Researcher: A threonine next to a proline, in a loop of small residues, marks this site on the Streptomyces killer toxin-like beta/gamma crystallin domain-containing protein from Cryptosporangium arvum.

The target sequence is: MSRKFHGGRNGMRKPTTVALTIVAMALAVLGWQSPALAVNEVACGTRTDLAKAWDVSGTHCYANAGAMSINLTNVTRLCAGNNVVSWTVWPTATSATQLRQNRWQCNYDVRFVKATRVSIS

The starting binder, a nanobody, is: QVQLQESGGGLVQAGGSLRLSCAASGTISRFYLMGWYRQAPGKERELVAGIFRGGSTYYADSVKSRFTISRDNAKNTVYLQMNSLKPEDTAVYYCAALYTNGNLRMYWGQGTQVTVSS

Co-folded model of the target and the binder:
């Protein structure tokens, strides 16, 4: 009895290699992790639910979860609005610390030389 | 709960010296930063000098080499030695303390007037 099953197996080897390449690329994309959601600056308007900062130039409002680099100078007040917020603040020109706020928390009457990052959870 | 009381302000001729003191009602070694701010009429309050919990110091460029901040933890007091005073140093000087453990809090004194006449 002849064993003639070889032809079907030989013809299928290349598709397996392509499928593994596609899976590896998909895993590489997942392993790089999606880009961080970006906070964006928005007009404050009449809203009270936004993350809000007061600096030398006026008021700045931020929306959406994620993080954003900012360049605020002489910060005097920070409010979270309806957000959990972290600010990178600089009490001196050379030293930074993190200010974390729960929803509806404000820090009034502060004096930070600058603020350089806002993060909304 | 923290009270800060400044003293040592006054009138001085240009080129003179003053020493400001800030007595705290609580343990000052717990503050991340203690320091001195000043506010001249019509101007924003600005940081002049600070001392961190670890003992390192900060000075504004306008006062560097002329002013020295120091601290006595046993007396819960921060000092600002101001030498070579200029009319531009005329302001109300405020002691401030920044606490960062848990919720961030900034405490202020009532201020002491420094007037430097030419």
């Amino acid at each position: 009895m002849s064993r003639k099953f070889h032809g079907g197996r030989n013809g299928m080897r290349k598709p397996t290699t392509v499928a593994l390449t596609i899976v590896a690329m998909a895993l590489a994309v997942l392993g790089w992790q999606s880009p961080a959601l970006a906070v964006n600056e928005v007009a404050c308007g009449t809203r009270t639910d936004l993350a809000k900062a007061w600096d030398v130039s006026g008021t700045h409002c931020y929306a959406n979860a994620g993080a954003m680099s900012i360049n605020l100078t002489n910060v005097t007040r920070l409010c979270a609005g309806n957000n959990v917020v972290s600010w990178t603040v600089w009490p001196t020109a050379t030293s930074a610390t993190q200010l974390r706020q729960n929803r509806w928390q404000c820090n009034y009457d502060v004096r930070f030389v600058k603020a350089t990052r806002v993060s909304i959870s | 709960q923290v009270q800060l009381q400044e003293s040592g302000g006054g009138l001085v001729q240009a080129g003179g010296s003053l020493r400001l003191s800030c007595a705290a009602s609580g343990t000052i070694s717990r503050f991340y930063l203690m320091g001195w701010y000043r506010q001249a009429p019509g101007k924003e309050r600005e940081l002049v000098a600070g001392i961190f919990r670890g003992g390192s110091t900060y000075y504004a460029d306008s006062v560097k080499s002329r002013f020295t901040i120091s601290r006595d933890n046993a007396k819960n007091t921060v000092y600002l030695q101001m030498n070579s005073l200029k009319p531009e140093d005329t302001a109300v000087y405020y002691c401030a303390a920044l606490y960062t453990n848990g919720n961030l809090r900034m405490y202020w004194g009532q201020g002491t007037q420094v007037t430097v006449s030419s």

How do they meet?

Modeller: All structures and outcomes here are computed rather than measured, so real binding may differ. Numbering runs sequentially along each chain, without an antibody scheme. That threonine is target T92, against which binder L47, F52 and Y58 rest. In the binder's CDR3 loop, L98 meets target P91 and F112, while L104 meets target L99 and F112. Binder framework residues Y37 and W108 lie against target R111.

Researcher: What does Y58→D do in the binder's CDR2?

Modeller: It is predicted to be beneficial. Tyrosine only leans on target T92, whereas aspartate sits against T92 and T94 and hydrogen-bonds to both. A carboxylate probably suits their hydroxyls. Binder L33 also gains contact with T92. This mutant becomes the parent, the design that edits build on and are compared with.

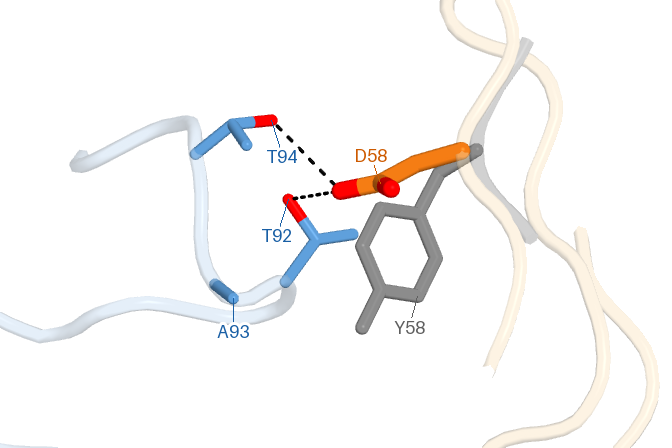
Y58→D beside target T92, A93 and T94, with the old side chain gray, the new one orange and target residues blue. The close-ups each come from a single predicted structure, whose polar contacts are dashed; the description keeps to bonds found in a majority of the models.

Researcher: And F31→I/D58→Y/L104→I?

Modeller: That mutant comes out far behind in the prediction, with no reliable placement on the target. Binder F31 has no steady contact to lose, so removing the D58 hydrogen bonds is a plausible cause, though the edits are not separated.

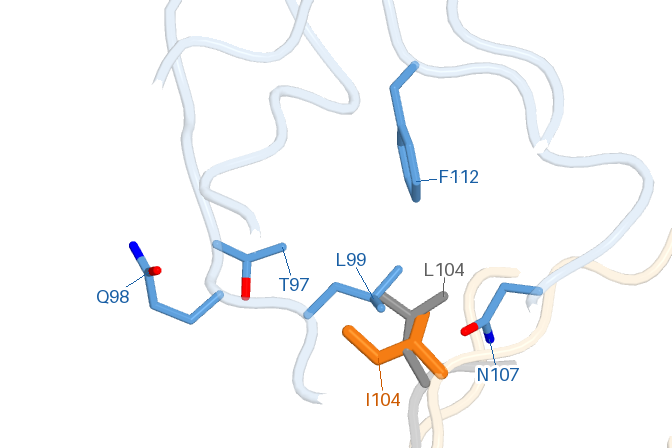
L104→I near target L99, N107 and F112.

Researcher: What about L98→M?

Modeller: It is predicted to be neutral. Methionine, also hydrophobic, covers target P91 and F112 as leucine does. The parent stays.

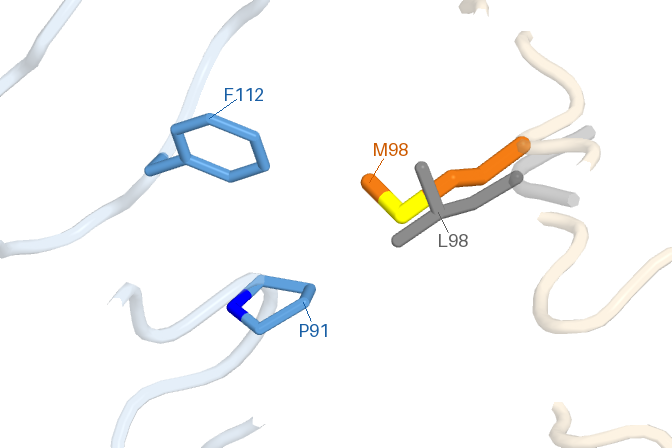
L98→M beside target P91 and F112.

Researcher: How does M34→V/T100→N/L104→I fare?

Modeller: It comes out ahead in the prediction and becomes the parent. Position 34 in CDR1 has no steady target contact either way. In CDR3, N100 grazes target T97, where threonine has no lasting contact. I104 keeps the packing on target L99 and the backbone hydrogen bond to N107 but loses F112. Binder E44 also gains contact with target V56. No single edit can take the credit.

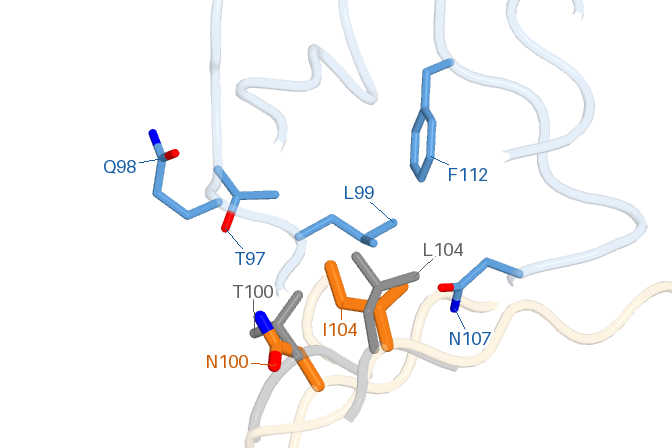
L104→I and T100→N near target T97, L99, N107 and F112.

Researcher: What happens with Y32→I/L33→I/D58→A?

Modeller: A much weaker binder is expected, and its position is uncertain. In the parent, CDR1 residue Y32 rests on target T97, and L33 on P91 and T92. Alanine cannot make aspartate's hydrogen bonds to T92 and T94, but disturbed CDR1 packing could matter too.

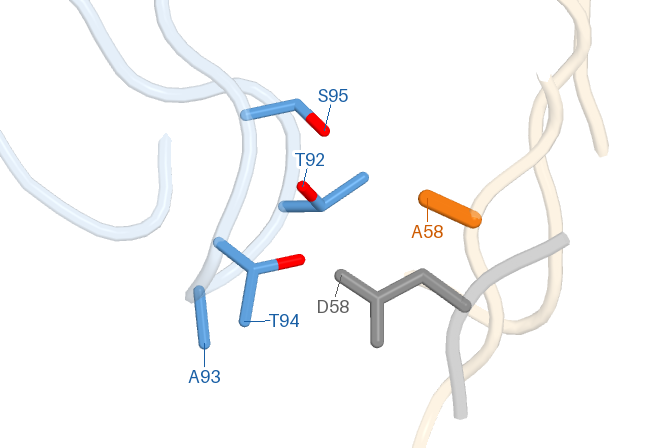
D58→A beside target T92 through S95.

Researcher: And N103→D in CDR3?

Modeller: The prediction is essentially unchanged. Neither side chain holds a steady target contact, and the edit is not kept.

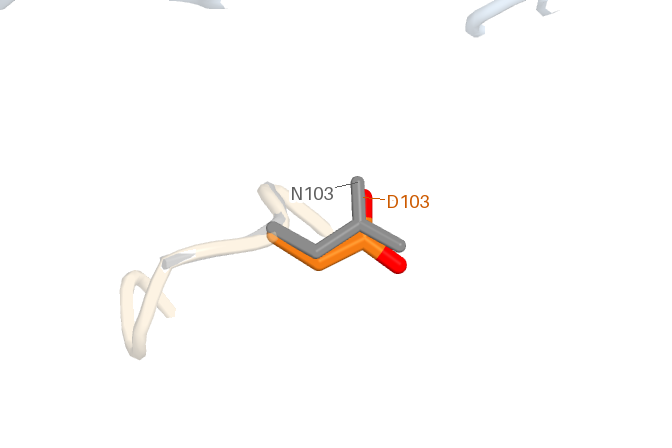
N103→D, with no target residue close enough to draw.

Researcher: What of F52→N/L98→M?

Modeller: The pair is predicted to be strongly deleterious. Asparagine loses the ring's packing against target T92 and S95, while M98 retains P91 and F112. Binder E44 loses target V56 and a salt bridge to R111. New contacts from binder Y32 to the target A96 backbone, and from I104 to F112, do not compensate. Since L98→M alone is neutral in an earlier parent, F52→N is the likelier cause.

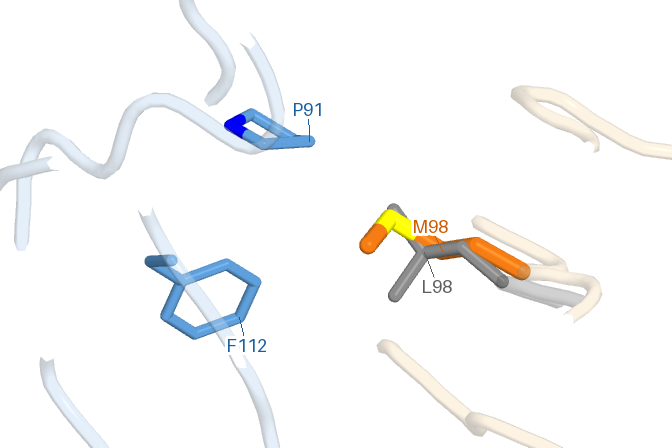
L98→M with target P91 and F112.

Researcher: And L98→M/N103→D?

Modeller: This mutant is expected to be a stronger binder, and it becomes the parent. M98 keeps target P91 and F112, D103 now brushes target N107, and binder I104 regains F112. Each edit is neutral where tried alone, so they may adjust CDR3 jointly.

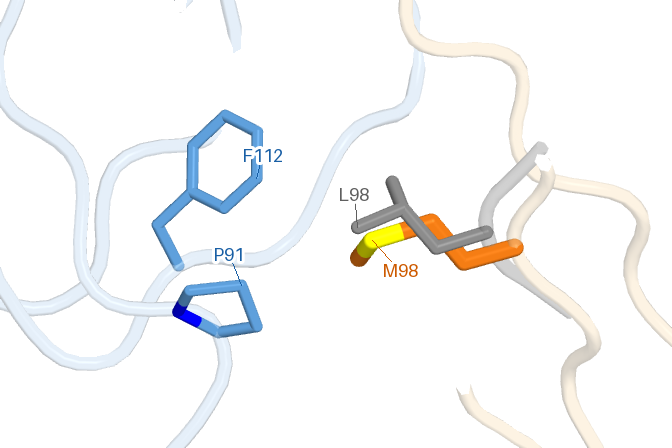
L98→M next to target P91 and F112.

Researcher: What does D58→H/I104→K do?

Modeller: It falls far behind in the prediction, without a dependable binding arrangement. Histidine replaces the carboxylate bonded to target T92 and T94, and lysine brings a charge to where isoleucine meets hydrophobic L99 and F112. Either could be responsible.

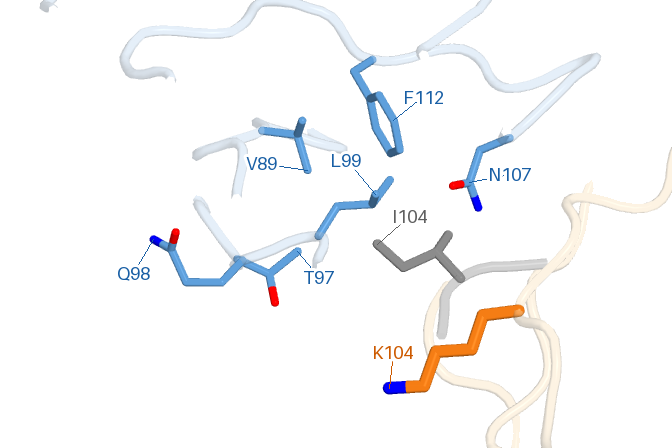
I104→K laid onto the parent's pose, near target V89, L99, N107 and F112.

Researcher: How about L33→F/D58→G?

Modeller: It is predicted to be highly deleterious, and no convincing complex forms. Glycine removes the side chain bonded to the target threonines, while phenylalanine may be too bulky for leucine's place against P91 and T92.

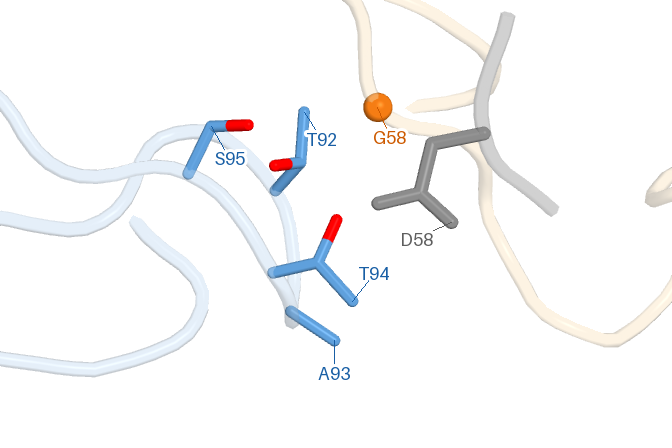
D58→G beside target T92 through S95.

Researcher: And R30→S/N100→A?

Modeller: A weaker binder is expected. Position 30 in CDR1 has no steady target contact before or after. The parent's N100 hydrogen-bonds to target T97, and alanine loses that contact, which probably explains the decline.

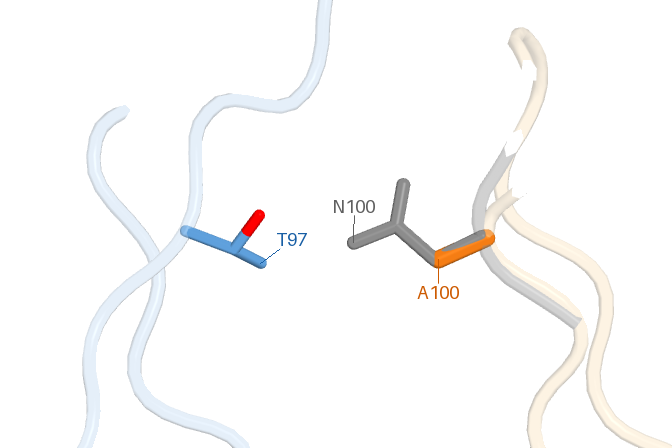
N100→A beside target T97.

Researcher: What about N100→D/D103→G?

Modeller: That comes out far behind in the prediction. D100 only grazes target T97, without the hydrogen bond, and G103 loses the light touch on N107. Binder E44 and L47 lose target V56 and V113 respectively, and D58 loses its bond to the T94 backbone. The missing amide or a more flexible CDR3 may shift the whole binder.

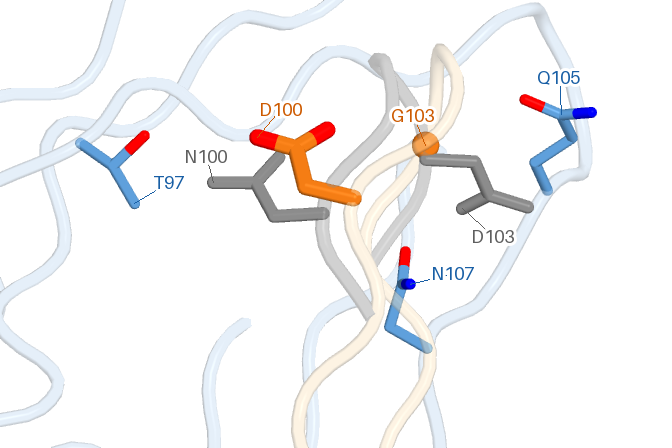
N100→D and D103→G near target T97, Q105 and N107.

Researcher: How does D58→E compare?

Modeller: It comes out level in the prediction. Glutamate keeps the hydrogen bonds to target T92 and T94 and adds one to the A93 backbone, without evident benefit. Either carboxylate seems to fit, and the parent keeps aspartate.

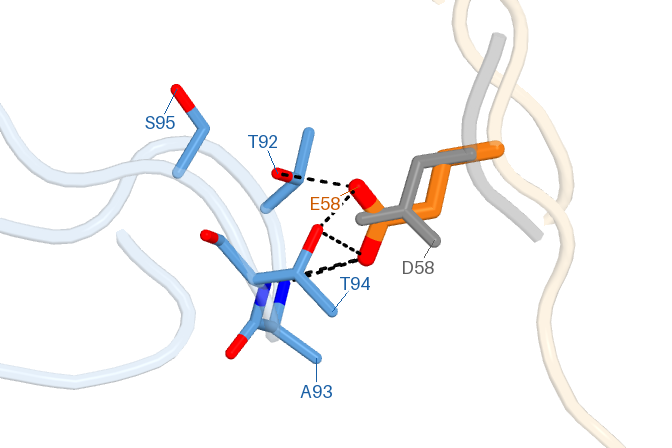
D58→E beside target T92 through S95.

Researcher: And N100→L?

Modeller: It is predicted to be deleterious. Leucine is similar in size but trades the hydrogen bond to target T97 for a glancing contact, suggesting that the amide matters.

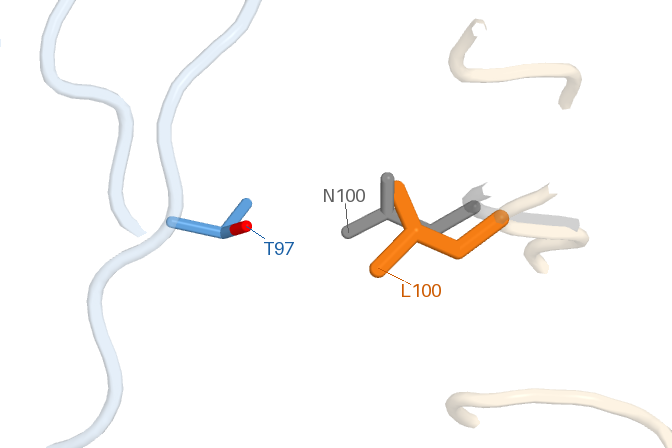
N100→L beside target T97.

Researcher: What does L33→Q do?

Modeller: This mutant is expected to be a much weaker binder. Leucine sits against target P91 and T92, whereas glutamine hardly reaches them. The proline ring and threonine methyl probably prefer a nonpolar partner.

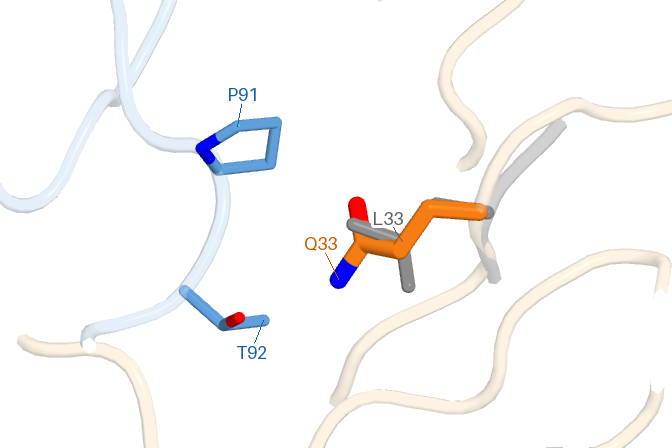
L33→Q beside target P91 and T92.

Researcher: What about Y32→D?

Modeller: It comes out behind in the prediction. Tyrosine's faint contacts with target P91, S95, A96 and T97 disappear, and binder M98 loses target F112. The ring may support neighbouring packing.

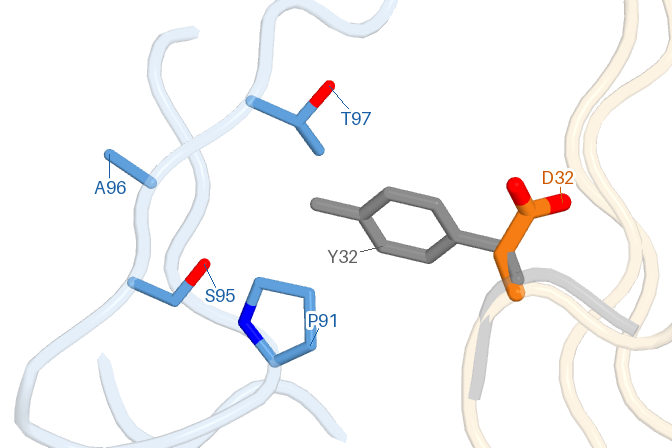
Y32→D near target P91, S95, A96 and T97.

Researcher: And L33→S?

Modeller: It is predicted to be severely deleterious, leaving the binder's placement unresolved. Serine is probably too small and polar to replace leucine against target P91 and T92.

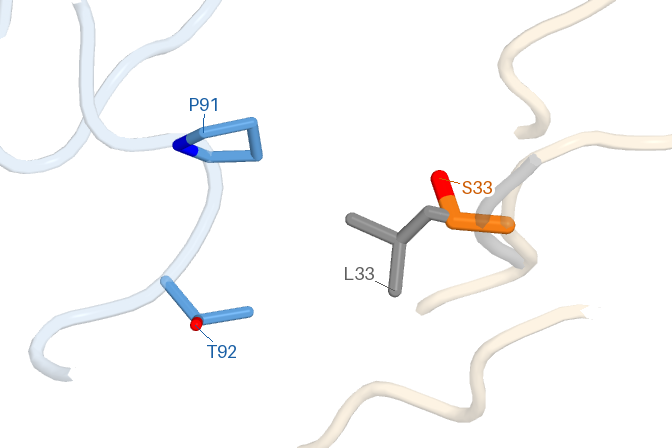
L33→S laid onto the parent's pose, beside target P91 and T92.

Researcher: Which design is best overall?

Modeller: The parent carrying M34→V/Y58→D/L98→M/T100→N/N103→D/L104→I, which comes out far ahead of the start in the prediction and has a confidently modelled interface.

Its sequence is: QVQLQESGGGLVQAGGSLRLSCAASGTISRFYLVGWYRQAPGKERELVAGIFRGGSTDYADSVKSRFTISRDNAKNTVYLQMNSLKPEDTAVYYCAAMYNNGDIRMYWGQGTQVTVSS

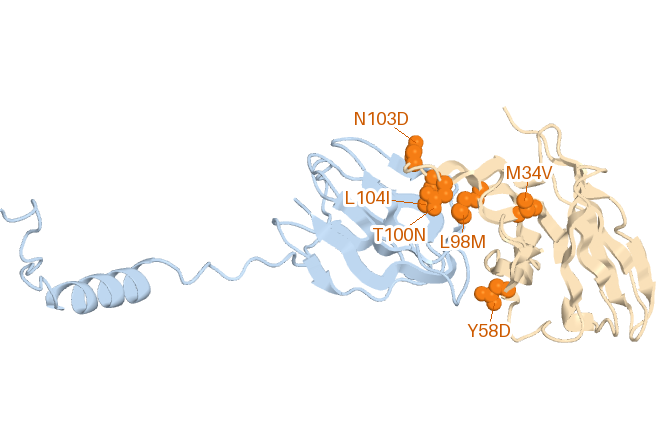
The whole final complex, with the target pale blue, the binder pale orange and side chains that differ from the start as orange spheres.

Researcher: What does this target want from a binder?

Modeller: The predictions favor polar partners for its threonines, with nonpolar packing alongside. That means aspartate or glutamate at binder position 58 for target T92 and T94, and asparagine at 100 for T97. They favor leucine at 33 against target P91 and T92, and probably aromatic rings at 32 and 52.

In CDR3, methionine or leucine at 98 and isoleucine or leucine at 104 suit the target's hydrophobic P91, L99 and F112, with M98 and D103 favored together. Binder Y37, E44, R45, M106 and W108 surround target R111, and L47 meets T92 and V113, though no edit tests these positions.

The predictions argue against polar residues at 33, aspartate at 32 and losing the amide at 100. Losing the carboxylate at 58 or placing a charge at 104 also looks unfavorable, although the evidence against lysine, like that against alanine, glycine and histidine at 58, comes only from combined edits.